User: The target is a DUF1828 domain-containing protein from Flavonifractor sp. An82.

Target sequence: MKRGSLMKSTDMKIVEIAEAQGWGVSIIDGEYEFETYSPAGEDFIFSIPTNDDPSYVVGSIINYADSFDVDEHVELWIGGRGQNGIPSSIRELVEDAEEIKSMLDDLAEAMRKLVHKEW

Starting nanobody, numbered sequentially: QVQLVESGGGVVQTGDSLMLSCTVSGHISRRARMGWFRQTPRKQREFVAAIGSNGDRTIYGNSVKGRFTVSRDNAKNMVYLRMNSLKPEDTAVYFCAVNDRPVGTASIPEYYDYWGQGTQVTVSS

Predicted complex (target, then binder):
């Protein structure tokens, strides 16, 4: 399906749950795109390929969330020379990365409940 | 092959406005997030602004919030940075960048796949 195309019933459930957890969701070019604002005001995004089997999509969301590493995020920011932007200090950066992890973990938990509910 | 070309830089006075343009040639994803960064000799590359694929999500670095506006025209594959109330501290080389498959936060340069060569902005006191 293309942008602005009809959404499948499964797509609607994944979107509904993510939106209930505070994520904006778009389906573009065969991918779910999840985005939210971090506490520091950053636009945080990740993408998951669509699939006719919803268990693959849910599993991919959970895997992404579980793989997010706060230390790695901090290291990328420092190494990428993004200082003096958003976040504005190392303390704020660490706090922001931890909140991003928390938001991802909440999403993953909600997705696990979706799988259990279907059985 | 993707290329980014910035234009619109120059020398201006404190308080002036300036608009930078970035032309993107080649194929990029419709999901692409576009960003602006700047570099001075004494500091690390600083995040300036980013804009989401459909243009309604904009992010600004704390030093430019309220003064700069990012926008995009997807039909023309262009990104703009309007800079108002310019200060000497805004003097830098400004880079346009494309995060073709968006991931992570907008302020981390490592997530941007393609970069322009930069355009100089100099703000006289």

Advisor: Every structure and effect here comes from a prediction model, not from measurement.

User: With T105E, A106G, E110P and Y111F, is predicted binding tightened or loosened?

Advisor: Greatly loosened, by the look of it, with no reliable placement on the target. In the binder's CDR3, Thr105 originally touches target Glu42, Phe44 and His73. A glutamate there could repel Glu42, though four simultaneous swaps obscure the cause.

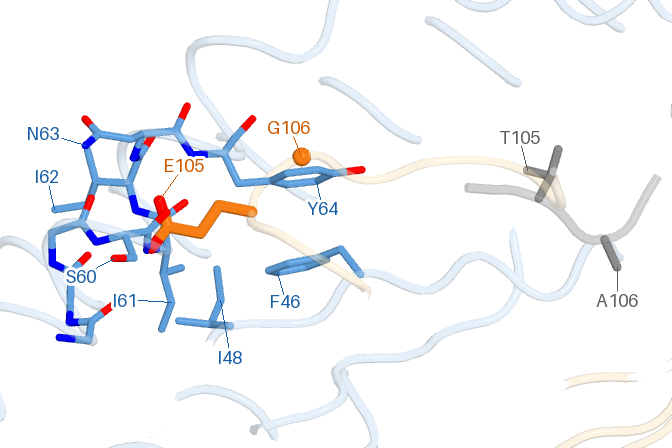
T105E and A106G overlaid on the earlier pose near target Phe46, Ile48 and Tyr64, with old side chains gray, new ones orange and target residues blue. These views use one predicted model apiece and draw its polar contacts as dashes; some don't hold up in repeat predictions, and the text doesn't count them.

User: Would V103I with T105S strengthen the modelled grip?

Advisor: No, it weakens it, and the pose becomes uncertain. Binder Val103 only grazes target Ile45 and Tyr64. Serine at 105 keeps threonine's hydroxyl but lacks its methyl, which may matter against target Phe44.

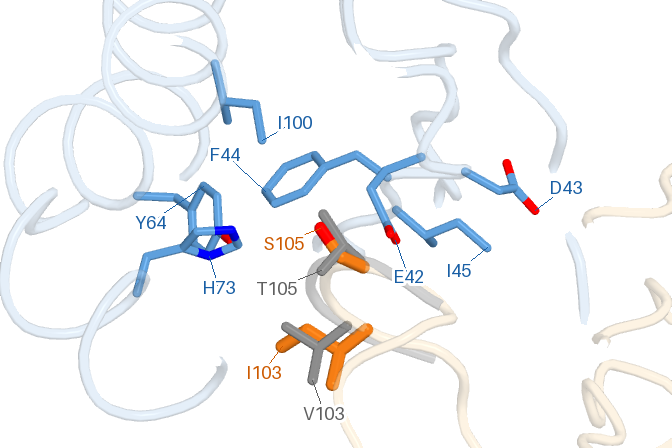
V103I and T105S beside target Phe44, Ile45 and Tyr64.

User: Does R33M with T105I represent an improvement?

Advisor: No, a large predicted regression, without a trustworthy pose. Binder Arg33 in CDR1 hydrogen-bonds to target Asp43's backbone and lies against Ile45. Methionine cannot donate that bond, and isoleucine may crowd position 105.

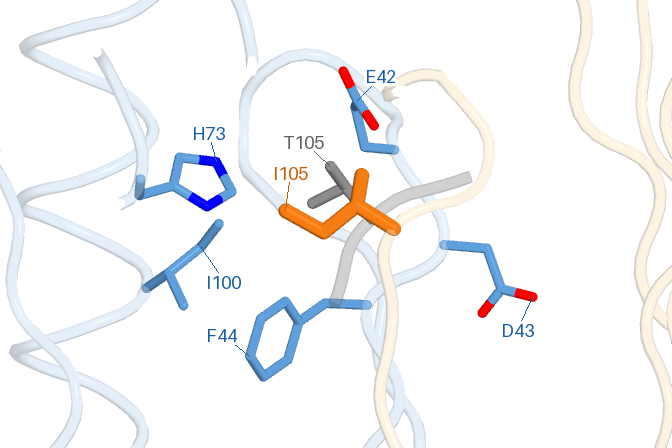
T105I overlaid on the earlier pose near target Glu42, Phe44 and His73.

User: Does R30M with R33I outperform the parent sequence?

Advisor: No, it is predicted to underperform badly, and its placement is unresolved. Both CDR1 swaps remove positive charge facing an acidic surface, giving up Arg30's salt bridge to target Asp29 and Arg33's bond to target Asp43.

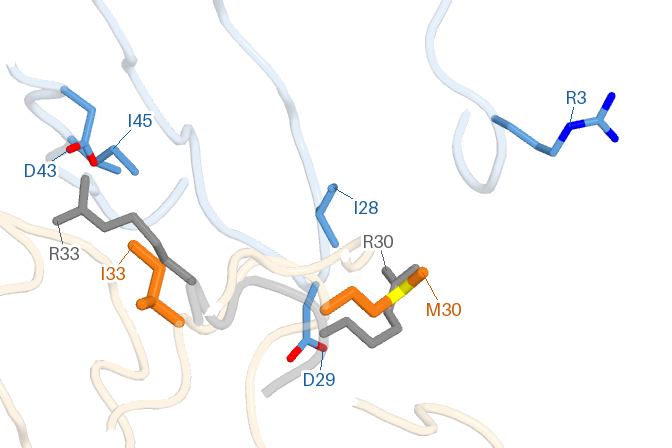
R30M and R33I beside target Asp29, Asp43 and Ile45.

User: Do R30D, G104F, A106K and Y111W tighten or loosen binding?

Advisor: They loosen it sharply in the prediction, leaving no dependable pose. Aspartate at 30 would face like-charged target Asp29. Binder Gly104 and Ala106 pair backbone to backbone with target Ile45 and Asp43, a close fit that bulky replacements might disrupt.

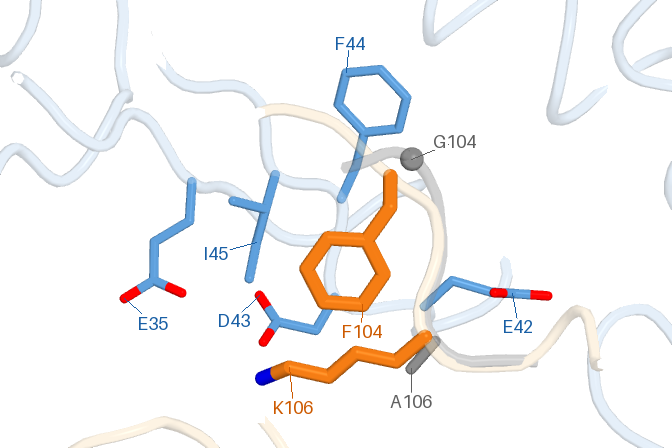
G104F and A106K overlaid on the earlier pose along target Asp43, Phe44 and Ile45.

User: Would R101K with A106G strengthen the grip?

Advisor: Yes, modelled binding strengthens, and this becomes the parent sequence. Binder position 101 has no lasting contact before or after, and Gly106 still bonds to target Asp43 through its backbone. Binder Thr58 gains a backbone hydrogen bond to target Tyr37, and binder Ile59 reaches target Ile86, while binder Thr105 loses its bond to target Glu42. Glycine's flexibility may let the loop settle differently.

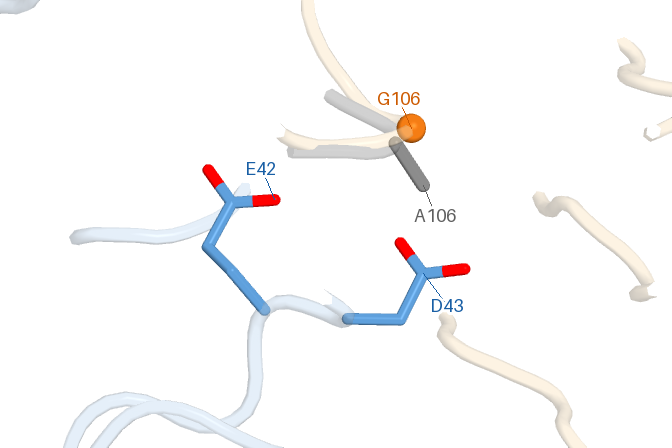
A106G beside target Glu42 and Asp43.

User: Is the variant with I59S, T105V and Y111F an improvement?

Advisor: Yes, a predicted improvement, and all three carry forward. Binder Val105 keeps threonine's shape and its contacts with target Glu42, Phe44 and His73, shedding a hydroxyl that no longer bonds to Glu42. Binder Phe111 still rests on target Leu76. In CDR2, Ser59 gives up most of isoleucine's packing, and target Asp43's salt bridge shifts from binder Arg33 to Arg57. Which swap helps is unclear.

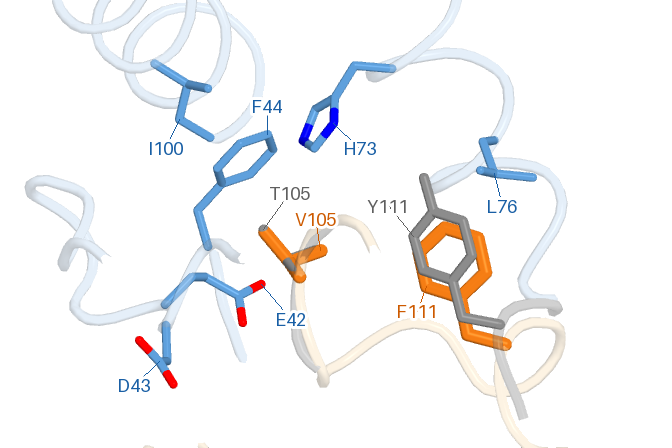
T105V and Y111F beside target Phe44, His73 and Leu76.

User: Does R33F with R57W outperform the parent sequence?

Advisor: No, it falls far behind in the prediction, with no convincing pose. The rings sacrifice binder Arg57's salt bridges to target Glu35 and Asp43, plus binder Arg33's hydrogen bond, and may be too bulky.

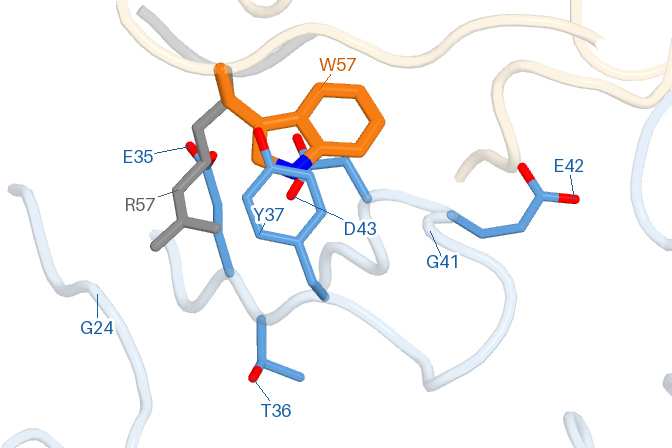
R57W overlaid on the earlier pose near target Glu35, Tyr37 and Asp43.

User: With R57L, N99D, E110N and F111L, is binding tightened or loosened?

Advisor: Tightened, the model suggests, making this the parent sequence. Binder Leu57 trades salt bridges for broader packing, adding target Thr36 and Ile45. Binder Asn110 hydrogen-bonds to the backbone of target Gly79 and Gly80, which glutamate only brushed. Leu111 keeps hold of target Leu76, and Asp99, like the asparagine before it, makes no stable contact. Binder Arg33 regains its bridge to target Asp43, and binder Ser53 bonds to target Glu33. Credit belongs to the set.

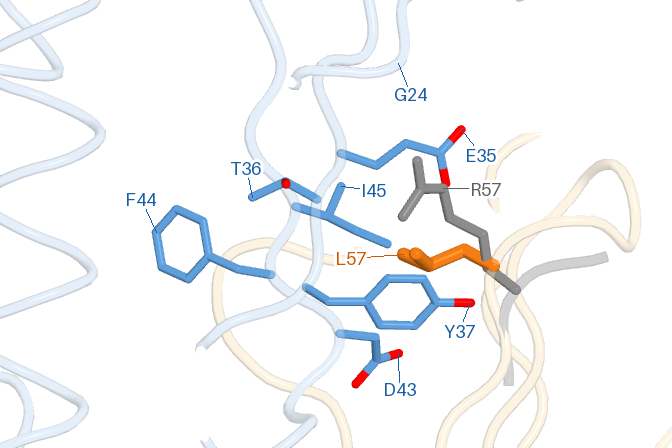
R57L beside target Glu35, Thr36, Tyr37 and Ile45.

User: Would N54S, S59I, V105W and L111F strengthen the grip?

Advisor: No, the computed grip is much weaker and the pose unreliable. Binder Ser59 now hydrogen-bonds to target Asp43, which isoleucine cannot match. Still, Ile59 and Phe111 both appear in earlier parent sequences, so the bulk of Trp105 is a likelier suspect.

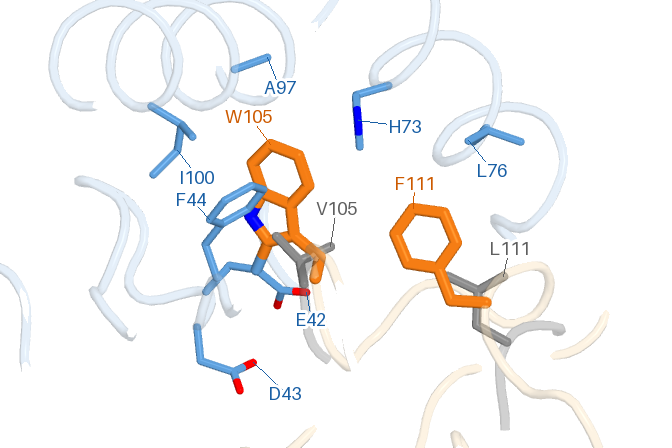
V105W and L111F beside target Phe44, His73 and Leu76.

User: Do A50H, S53P, S59K and P109N amount to an improvement?

Advisor: No, a steep predicted regression, with no settled placement. Proline at 53 removes the hydroxyl that bonds to target Glu33, while histidine and lysine may overfill the space around target Asp43. The swap at 109 also replaces a proline resting on target Arg81.

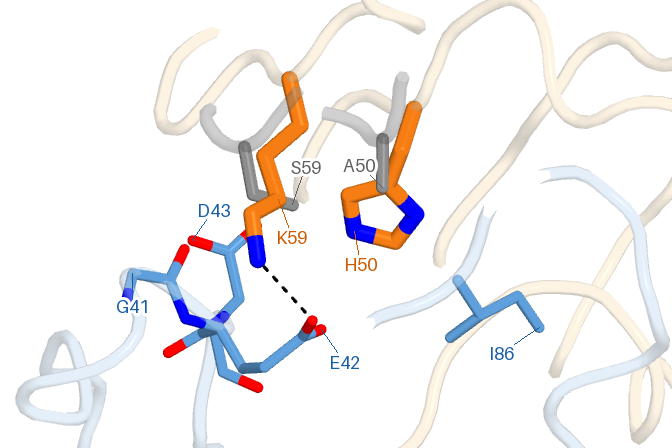
A50H and S59K beside target Glu42 and Asp43.

User: Does the R33K, T58I and P109L variant outperform the parent sequence?

Advisor: No, it is expected to underperform heavily, and its pose is doubtful. Lysine keeps the charge at 33 but may not reproduce arginine's hold on both the side chain and backbone of target Asp43. Binder Thr58 bonds through its backbone, so contacts say little about that swap, while losing Pro109 could relax CDR3.

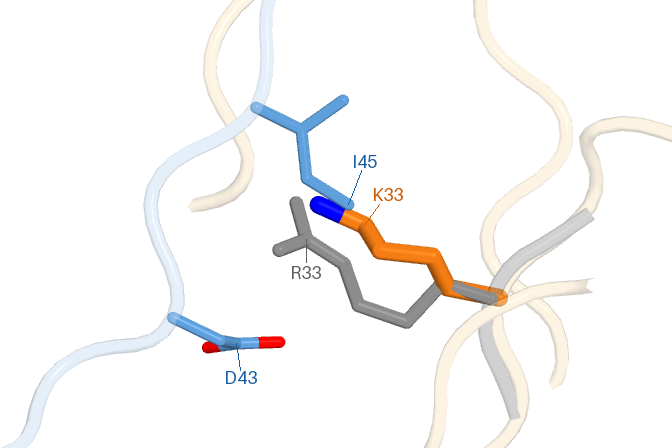
R33K overlaid on the earlier pose near target Asp43 and Ile45.

User: Do G55E, L57R and V105W tighten or loosen binding?

Advisor: They loosen it considerably, as modelled. Binder Trp105 reaches target Ser38, Ala97 and Ile100 but leaves His73. Binder Arg57 recovers its bridge to target Glu35 yet packs less widely, and position 55 stays out of steady contact. Binder Arg33 loses its packing on target Asp43 and its bond to that backbone, perhaps because tryptophan shifts the fit.

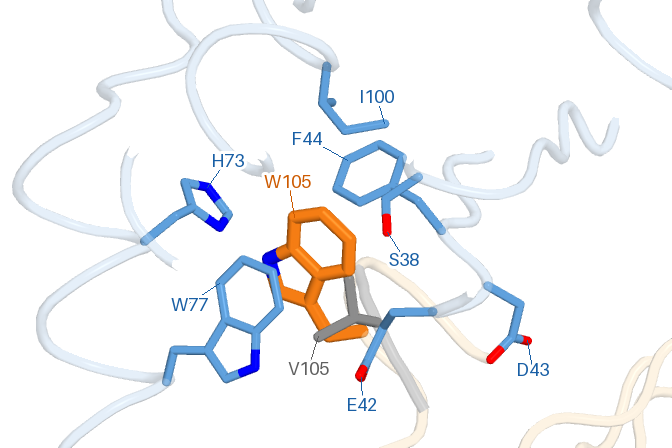
V105W among target Ser38, Phe44, His73 and Ile100.

User: Would R30E, V105F and P109E strengthen the grip?

Advisor: No, predicted binding drops sharply. Binder Glu30 replaces a salt bridge with a like charge beside target Asp29. Binder Phe105 adds target Ile100 and binder Glu109 adds target Gly80, but binder Ser53 loses its bond to target Glu33. The extra packing apparently cannot compensate.

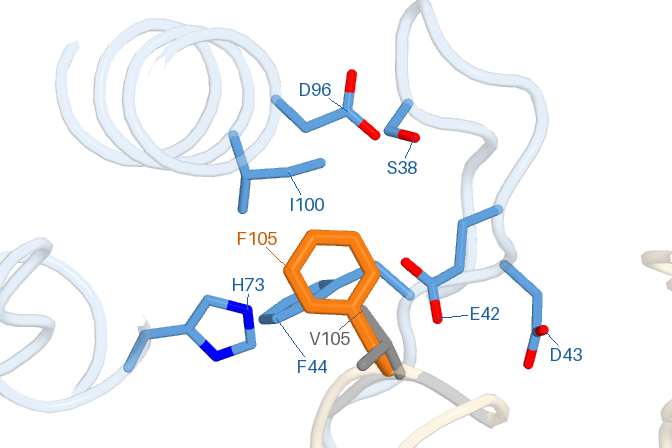
V105F among target Phe44, His73 and Ile100.

User: Does R30Q with R33Y and L57F represent an improvement?

Advisor: No, a major computed regression, without a credible pose. Neither glutamine nor tyrosine can replace the binder's salt bridges to target Asp29 and Asp43, and phenylalanine may fit poorly where leucine sits.

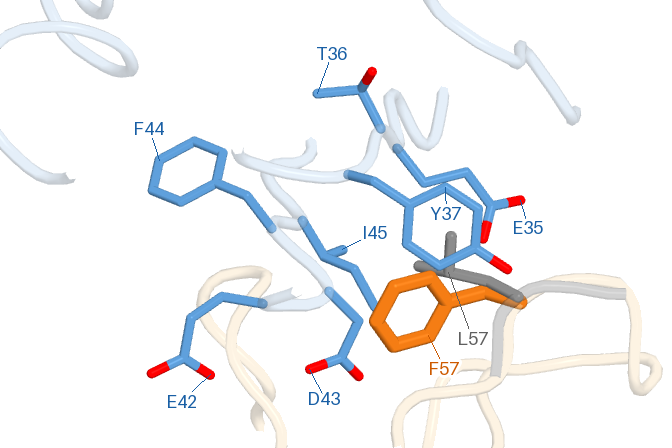
L57F overlaid on the earlier pose near target Glu35, Tyr37 and Ile45.

User: Which design leads overall, and what does this target want?

Advisor: The round nine design, which has a confident modelled interface and is predicted to bind far better than the start. It carries R57L, I59S, N99D, R101K, T105V, A106G, E110N and Y111L.

Final sequence: QVQLVESGGGVVQTGDSLMLSCTVSGHISRRARMGWFRQTPRKQREFVAAIGSNGDLTSYGNSVKGRFTVSRDNAKNMVYLRMNSLKPEDTAVYFCAVDDKPVGVGSIPNLYDYWGQGTQVTVSS

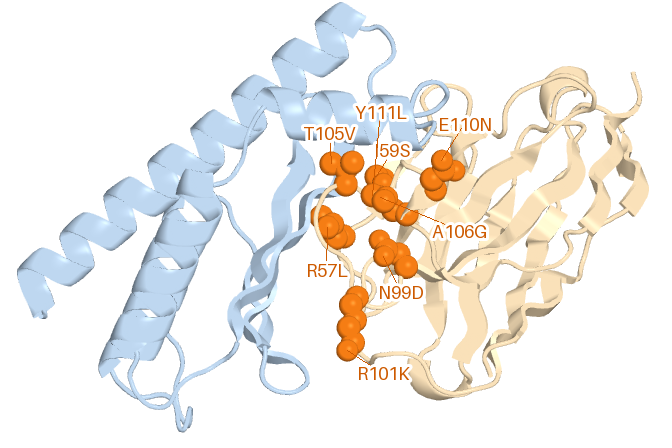
The whole final complex, with the target pale blue, the binder pale orange and side chains that differ from the start as orange spheres.

The predictions favor arginines at binder positions 30, 31 and 33, facing target Asp29, Glu33 and Asp43. In CDR2, they favor leucine at 57 across target Glu35 to Tyr37, with serines at 53 and 59 bonding to target Glu33 and Asp43.

In CDR3, they favor glycines at 104 and 106 bonding along the target's Asp43 to Ile45 strand, with a compact valine at 105 against target Phe44. Binder Ile108, Pro109, Asn110 and Leu111 then cover target Leu76 to Arg81, combining nonpolar packing with hydrogen bonds to the target's backbone.

They disfavor replacing binder Arg30, Arg33 or Pro109, putting rings at 57 or 105, and placing acids beside the target's acids. Since every round combines swaps, these preferences remain inferences.